Interviewer: The target is an XRE family transcriptional regulator from Eubacteriales, or possibly one domain of it: MDANYREIGRRIARRRKQLGLKQSEVEELADIGYKYLSNIERGISIPSIEVILRLSAALDTTPDEFLVGTAHTENEDWKQVAQLLSTLSPAQLKLARSLLVWLSEQELA

The starting binder is a nanobody: QVQLQESGGGLVQPGGSLRLSCAASGSVSSIVLTGWYRQPPGKQREWVATIWDDGETDYADSVKGRFAISRDNAKNTVYLQMNDLKPEDTAVYYCNAETPDDDSWGQGTQVTVSS

Co-folded model of the target and the binder:
């Protein structure tokens, strides 16, 4: 359970408010159940992928507006390292692998 | 039903501050969120800020960093602190409270930013 559903719900509410829509109007446009949007916006209900798609269409936007940056990975620092590694030649990657193995054997504070 | 009464509007010089109040009465326990909207002269009403029933807040980009929304639960009153006011902030400011079934609006309070 790694997503920040509270933030997702907040972004949905922000877009709805920017468009001047009531929750009930969006529920009708997105064909979702009575009071379900209120629970989604509060982060109480976890919307399915299908519900996210319906909401993005109803709110005239794309799912990325609601989702970008809301996934909680346990540690995202490794992605910056991975990007650096993706620029290396095969020979450099062999050396980098050896260094990373050595590093993984160290106990750091 | 929820009734809302805004107050605190007025005339202020650019760079000045005002605090708006929105007192709620009636079925206040059903409120999920309270917010402020504004309608500039000759323009459509636009969203300004929201405070949720758990105290989280959100702001339109145009006011972020200058405006702060807060709530006093004992008084059922939501405040909008407006700092570093600019002529483009001139508008009628409306308080809005949403429940799962409906929403309620105040009558509005005029804010004018002019030298």

Where do they meet?

Designer: On a largely helical, positively charged face of the target. Numbering each chain sequentially, the binder's CDR2 lies against target R6, R10 and R14, CDR1 against K17 and R42, and CDR3 against R16, K17, K22, Y34 and K35. Every structure and binding change here is a computed prediction, not an observation. Each step starts from the best design so far, the parent.

Interviewer: Start with P100→L + D102→L in CDR3. Better, worse or a tie?

Designer: Worse, by prediction. Binder P100 rests against target K35, while D102 only grazes K22. The variant has no reliable pose. Losing proline's rigidity or an acid near a lysine could matter, but the two can't be separated.

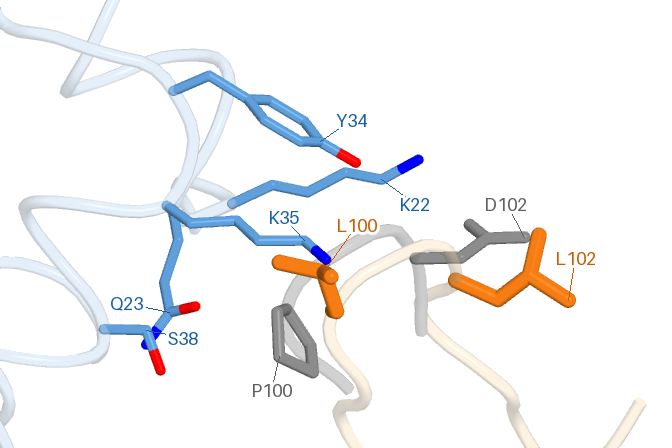
P100→L + D102→L laid onto the parent's pose near target K22, Y34 and K35, with old side chains gray, new ones orange and target residues blue. Only one of the repeated predictions is pictured each time, with dashes for its possible hydrogen bonds; some don't hold up in repeat predictions, and the text doesn't count them.

Interviewer: If I dropped D103→S, would I miss a better predicted binder?

Designer: No, predicted binding declines. Binder D103 lies against target K22, and with serine the complex can't be placed confidently. Negative charge near that lysine may help even without a salt bridge.

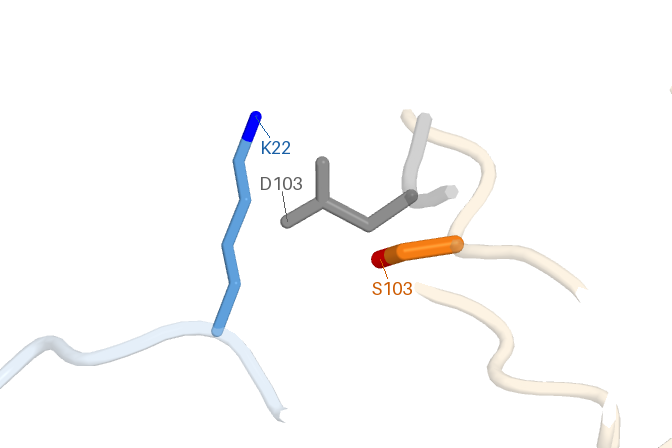
D103→S beside target K22.

Interviewer: Would E56→W + D58→Q in CDR2 be expected to raise or lower binding?

Designer: Neither, by prediction. Both binder acids give up salt bridges, E56 with target R10 and D58 with R14. Instead, tryptophan leans on R10, while glutamine hydrogen-bonds to R10's backbone and lies against R14. The new contacts may offset the losses.

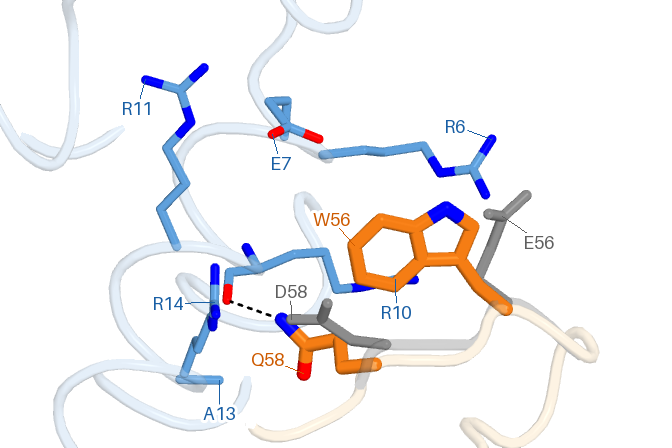
E56→W + D58→Q near target R10 and R14.

Interviewer: Is L33→R + D54→N beneficial, detrimental or neutral?

Designer: Neutral, as modelled. In CDR1, L33 packs against target K17; arginine bridges to target E41 but brings positive charge close to R16 and K17. Binder position 54 loses its salt bridge with target R6, while binder D58 gains one with R10. These effects plausibly cancel.

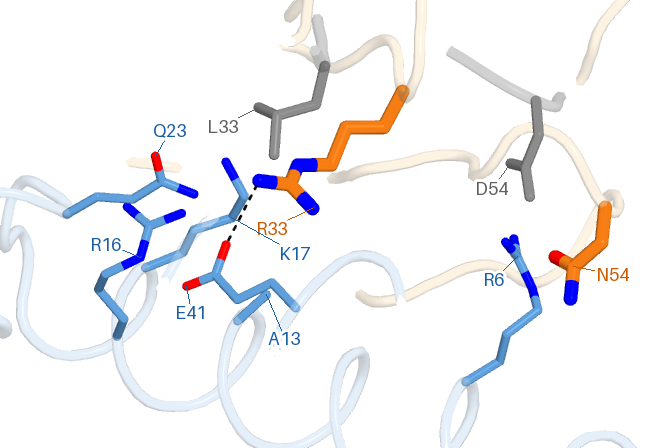
L33→R + D54→N among target R6, R16, K17 and E41.

Interviewer: Say we introduce E56→V. Gain, loss or no real change?

Designer: A large predicted gain, so it becomes the parent. Glutamate's salt bridge with target R10 gives way to valine packing against that residue. Arginine has a nonpolar stem as well as a charged tip, and a short side chain may fit there better than a long, flexible one.

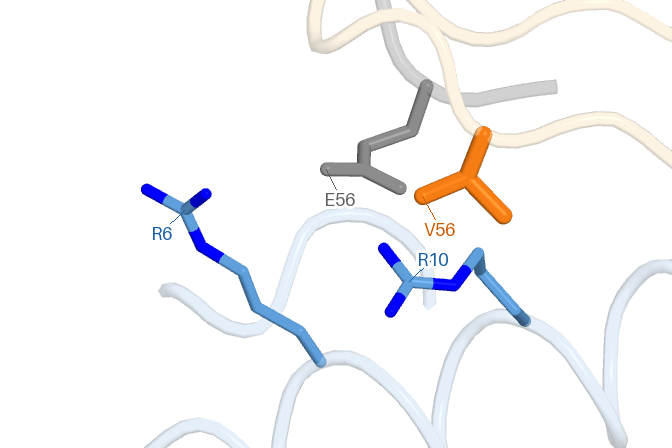
E56→V near target R6 and R10.

Interviewer: How would you tag V56→D + D58→Y?

Designer: Far worse in the prediction, with no dependable pose. The pair removes valine's packing against target R10 and the aspartate that both touches and bridges to R14. This step alone can't apportion the loss.

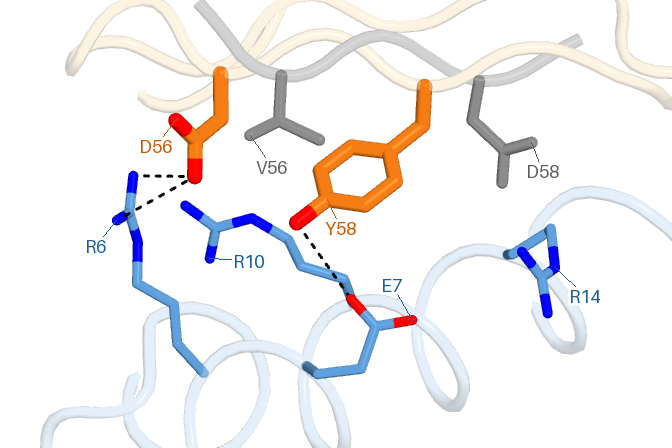
V56→D + D58→Y near target R10 and R14.

Interviewer: Would skipping V56→L + D101→V cost me a better predicted binder?

Designer: No, binding is expected to fall. Leucine reaches target R6 as well as R10. Binder position 101 trades its salt bridge with target K35 for packing against Y34 and a backbone hydrogen bond to S24. Other contacts shift too: binder W52 and D54 lose target R10, while binder D53 gains a bridge to R42. The interface seems to rearrange, with neither mutation clearly responsible.

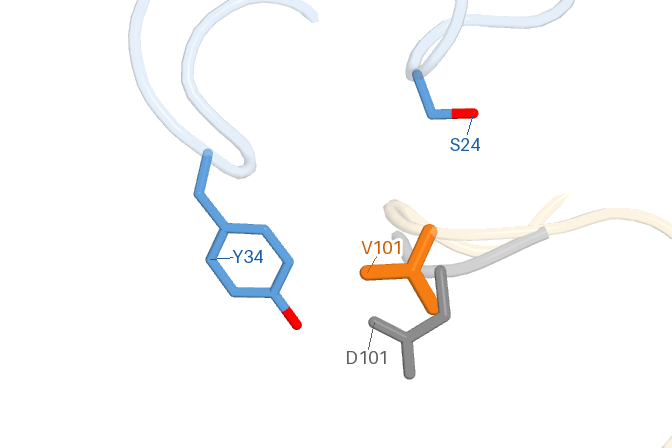
D101→V near target S24 and Y34, with the old binder laid onto the new pose.

Interviewer: Does L33→F + Y59→G move predicted binding up or down?

Designer: Down sharply, by prediction. Phenylalanine touches target K17 as leucine does, and binder position 59 keeps its backbone hydrogen bond to target R14. Binder T50 gains contact with K17, but W52 loses target E41. Extra bulk or glycine's flexibility could be the trouble.

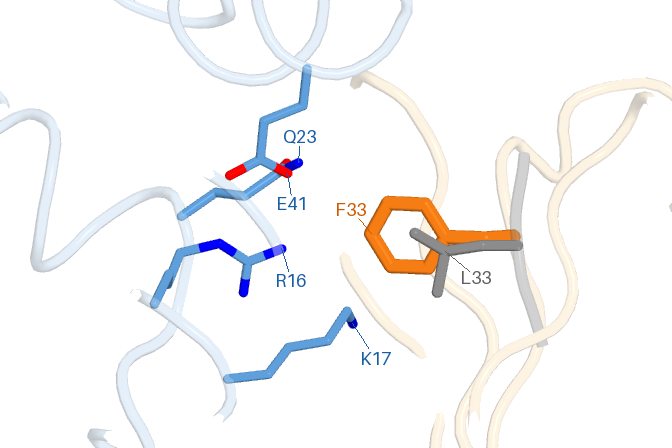
L33→F among target R16, K17 and E41.

Interviewer: What label does D101→G + D103→E get?

Designer: Beneficial, as computed, and both mutations carry forward. Glycine gives up the salt bridge with target K35 and only brushes Q23, Y34, K35 and S38. In this parent, binder D103 has no consistent contact, whereas the longer glutamate reaches target K22. Reach or a freer loop might help, but neither mutation is isolated.

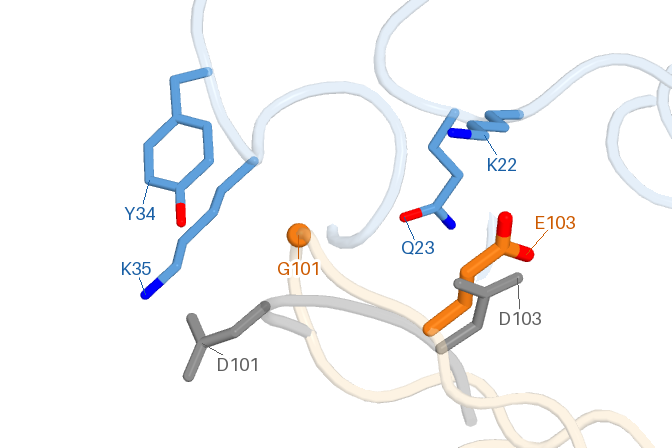
D101→G + D103→E near target K22, Q23, Y34 and K35.

Interviewer: Suppose we put in T50→K + D54→I. What happens to modelled binding?

Designer: A large predicted loss, and the pose becomes uncertain. Binder T50 just skims target K17, so lysine would put like charges close together. Isoleucine removes D54's salt bridge with target R10. Both make the binder less negative against a positive face, a plausible cause.

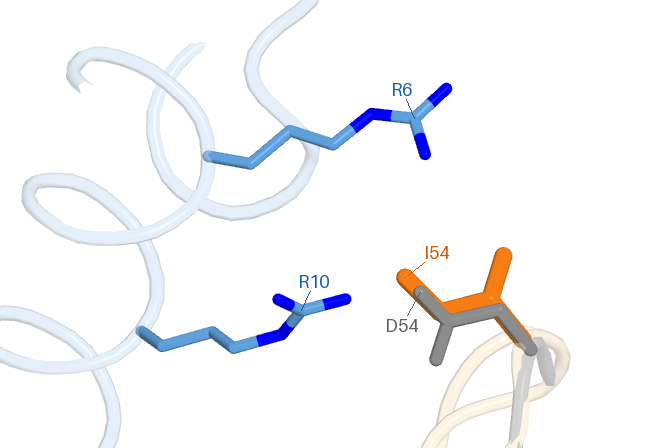
D54→I laid onto the parent's pose near target R6 and R10.

Interviewer: Now V56→D alone: better, worse or a tie?

Designer: A predicted tie, so valine stays. Aspartate replaces packing against target R10 with salt bridges to R6 and R10. The position evidently needn't be hydrophobic; what these two residues share is shortness. It also casts suspicion on D58→Y in the earlier pair, though the parent has since changed.

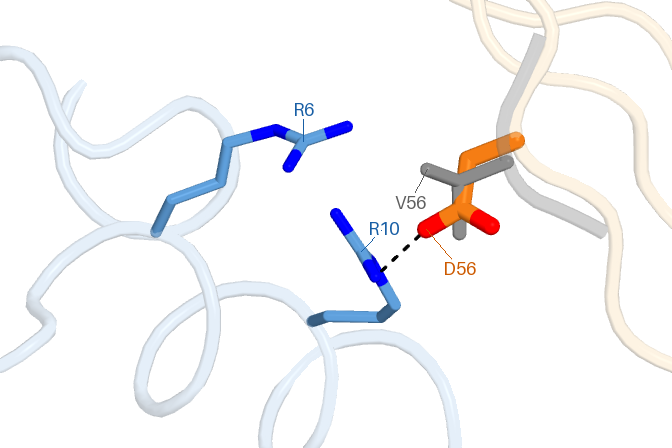
V56→D near target R6 and R10.

Interviewer: I'm tempted to drop Y59→H. Would I miss an improvement?

Designer: No, it is expected to bind about the same. Binder position 59 hydrogen-bonds to target R14 through its backbone, which histidine does just as tyrosine does.

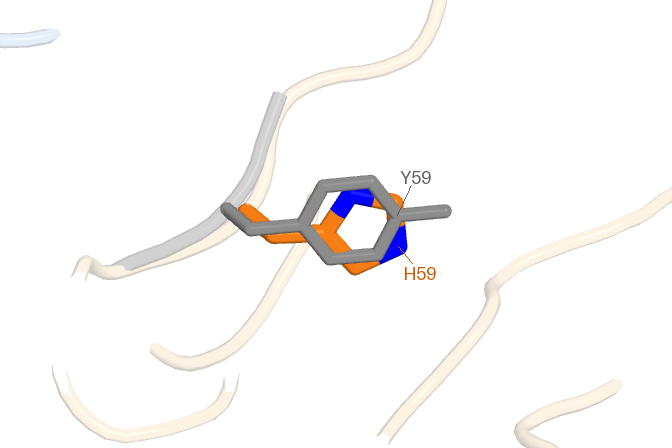
Y59→H, with no target residue close enough to be drawn.

Interviewer: Is L33→F by itself predicted to raise or lower binding?

Designer: Lower it greatly, the prediction says. Both residues lie against target K17, so the contacts don't explain it. The rigid ring may fit poorly here. This mutation could account for the earlier loss without any help from Y59→G.

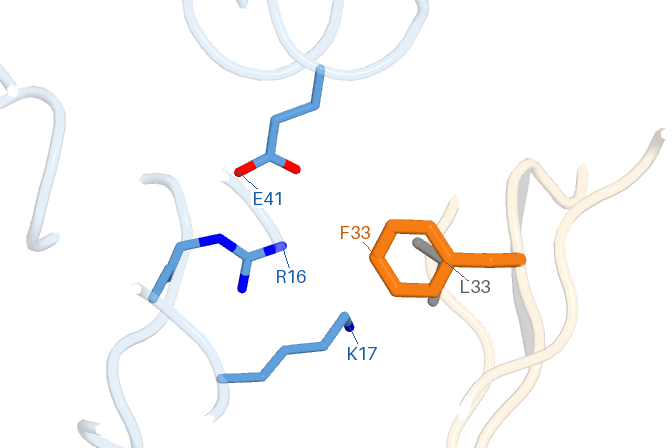
L33→F alone, near target R16, K17 and E41.

Interviewer: And L33→N: beneficial, detrimental or neutral?

Designer: Predicted beneficial, making it the new parent. Leucine only packs against target K17, while asparagine hydrogen-bonds to it. A compact, neutral amide probably suits the lysine because it offers a polar partner without phenylalanine's bulk or arginine's like charge.

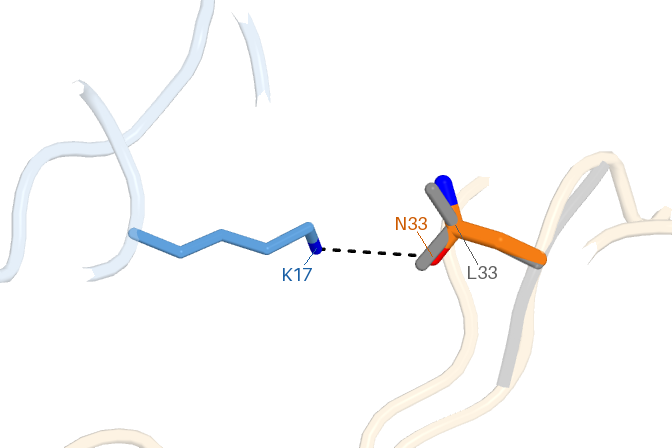
L33→N beside target K17.

Interviewer: Say we add E98→M + G101→I in CDR3. Gain, loss or no change?

Designer: A loss, as modelled. Binder E98 bridges to target R16 and K17, despite sitting near the like-charged E41; methionine instead rests on Q23. Isoleucine adds a backbone hydrogen bond to target K35, and binder P100 engages S38 and R42, but binder E103 loses K22. The lost bridges are a likely cost, though the mutations come together.

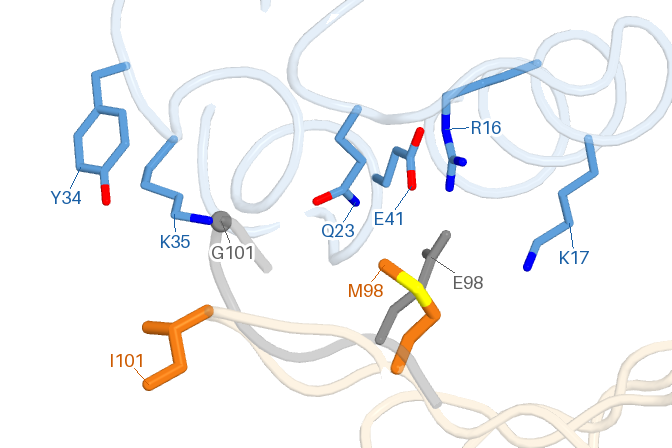
E98→M + G101→I among target R16, K17, Q23 and K35.

Interviewer: Which tag goes on W52→L?

Designer: Far worse, by prediction. The binder's tryptophan spans target R10, A13 and E41, whereas leucine merely grazes R6. Binder D54 and V56 also lose R10, although D58 gains a salt bridge with it. The broad ring appears to seat CDR2 so that its neighbors can make their contacts.

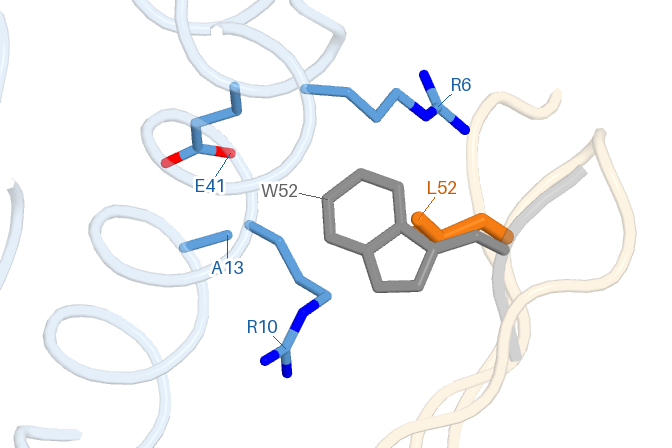
W52→L among target R6, R10, A13 and E41.

Interviewer: Would leaving out P100→E mean missing a better predicted binder?

Designer: No, predicted binding is about level. In this parent, proline only brushes target Y34, K35, S38 and R42, and glutamate brushes the last three. No salt bridge forms, so merely putting an acid near positive residues seems insufficient.

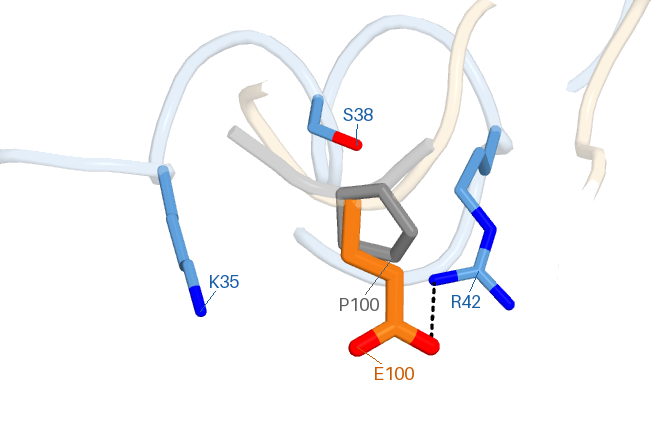
P100→E near target K35, S38 and R42.

Interviewer: Would T50→F + V56→F be expected to raise or lower binding?

Designer: Lower it, as computed. Binder position 50 goes from skimming target K17 to packing against it, position 56 still touches R10, and binder G101 gains a backbone hydrogen bond to target Q23. These contacts don't explain the decline; crowding by one or both rings is possible.

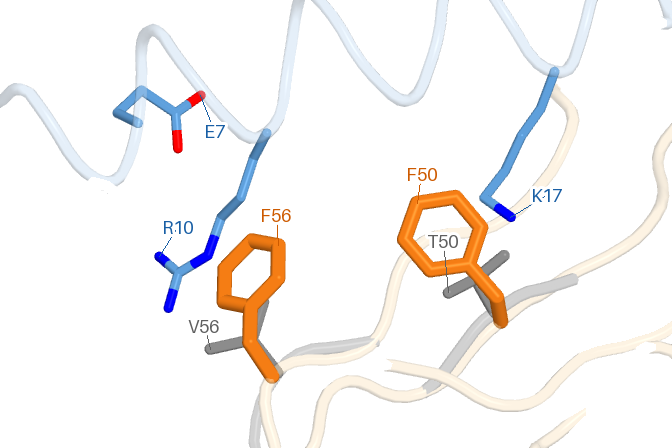
T50→F + V56→F near target R10 and K17.

Interviewer: Which design comes out best overall?

Designer: The one carrying L33→N + E56→V + D101→G + D103→E. It is predicted to bind far better than the start, with a confidently modelled interface.

Its sequence is: QVQLQESGGGLVQPGGSLRLSCAASGSVSSIVNTGWYRQPPGKQREWVATIWDDGVTDYADSVKGRFAISRDNAKNTVYLQMNDLKPEDTAVYYCNAETPGDESWGQGTQVTVSS

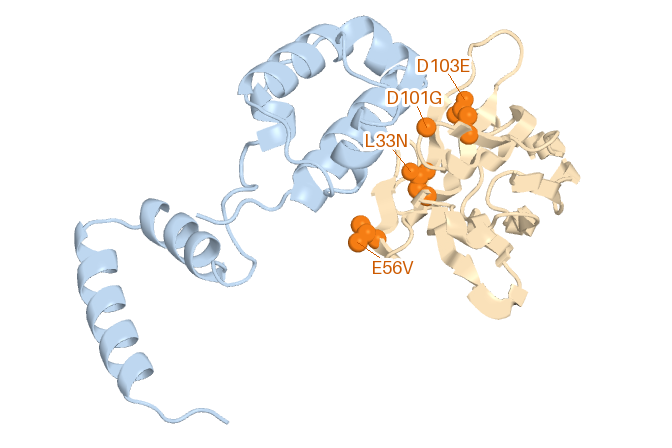
The whole final complex, with the target pale blue, the binder pale orange and the side chains that differ from the start as orange spheres.

Interviewer: So what does this target want from a binder?

Designer: The predictions favor a broad aromatic at binder position 52, with tryptophan covering target R10, A13 and E41. They favor a short side chain at 56 against R10, either valine or aspartate, and a compact hydrogen-bonding one at 33, with asparagine meeting K17. In CDR3, glycine at 101 and glutamate at 103, reaching target K22, are favored as a pair.

Acids surround that core in the final model: binder D53 bridges to target R6, D54 to R6 and R10, D58 and framework D61 to R14, and E98 to R16 and K17, though none is tested alone. Binder V32 packs against target R42, and framework W47 against R14, K17 and Q18. Positions 59 and 100 tolerate histidine and glutamate, respectively.

The predictions argue against leucine at 52, phenylalanine at 33 and serine at 103. Less certainly, since the evidence comes from pairs, they discourage lysine or phenylalanine at 50 and hydrophobic replacements for the acids at 54, 58 and 98. Even on this positive face, an acid appears to help only where it fits.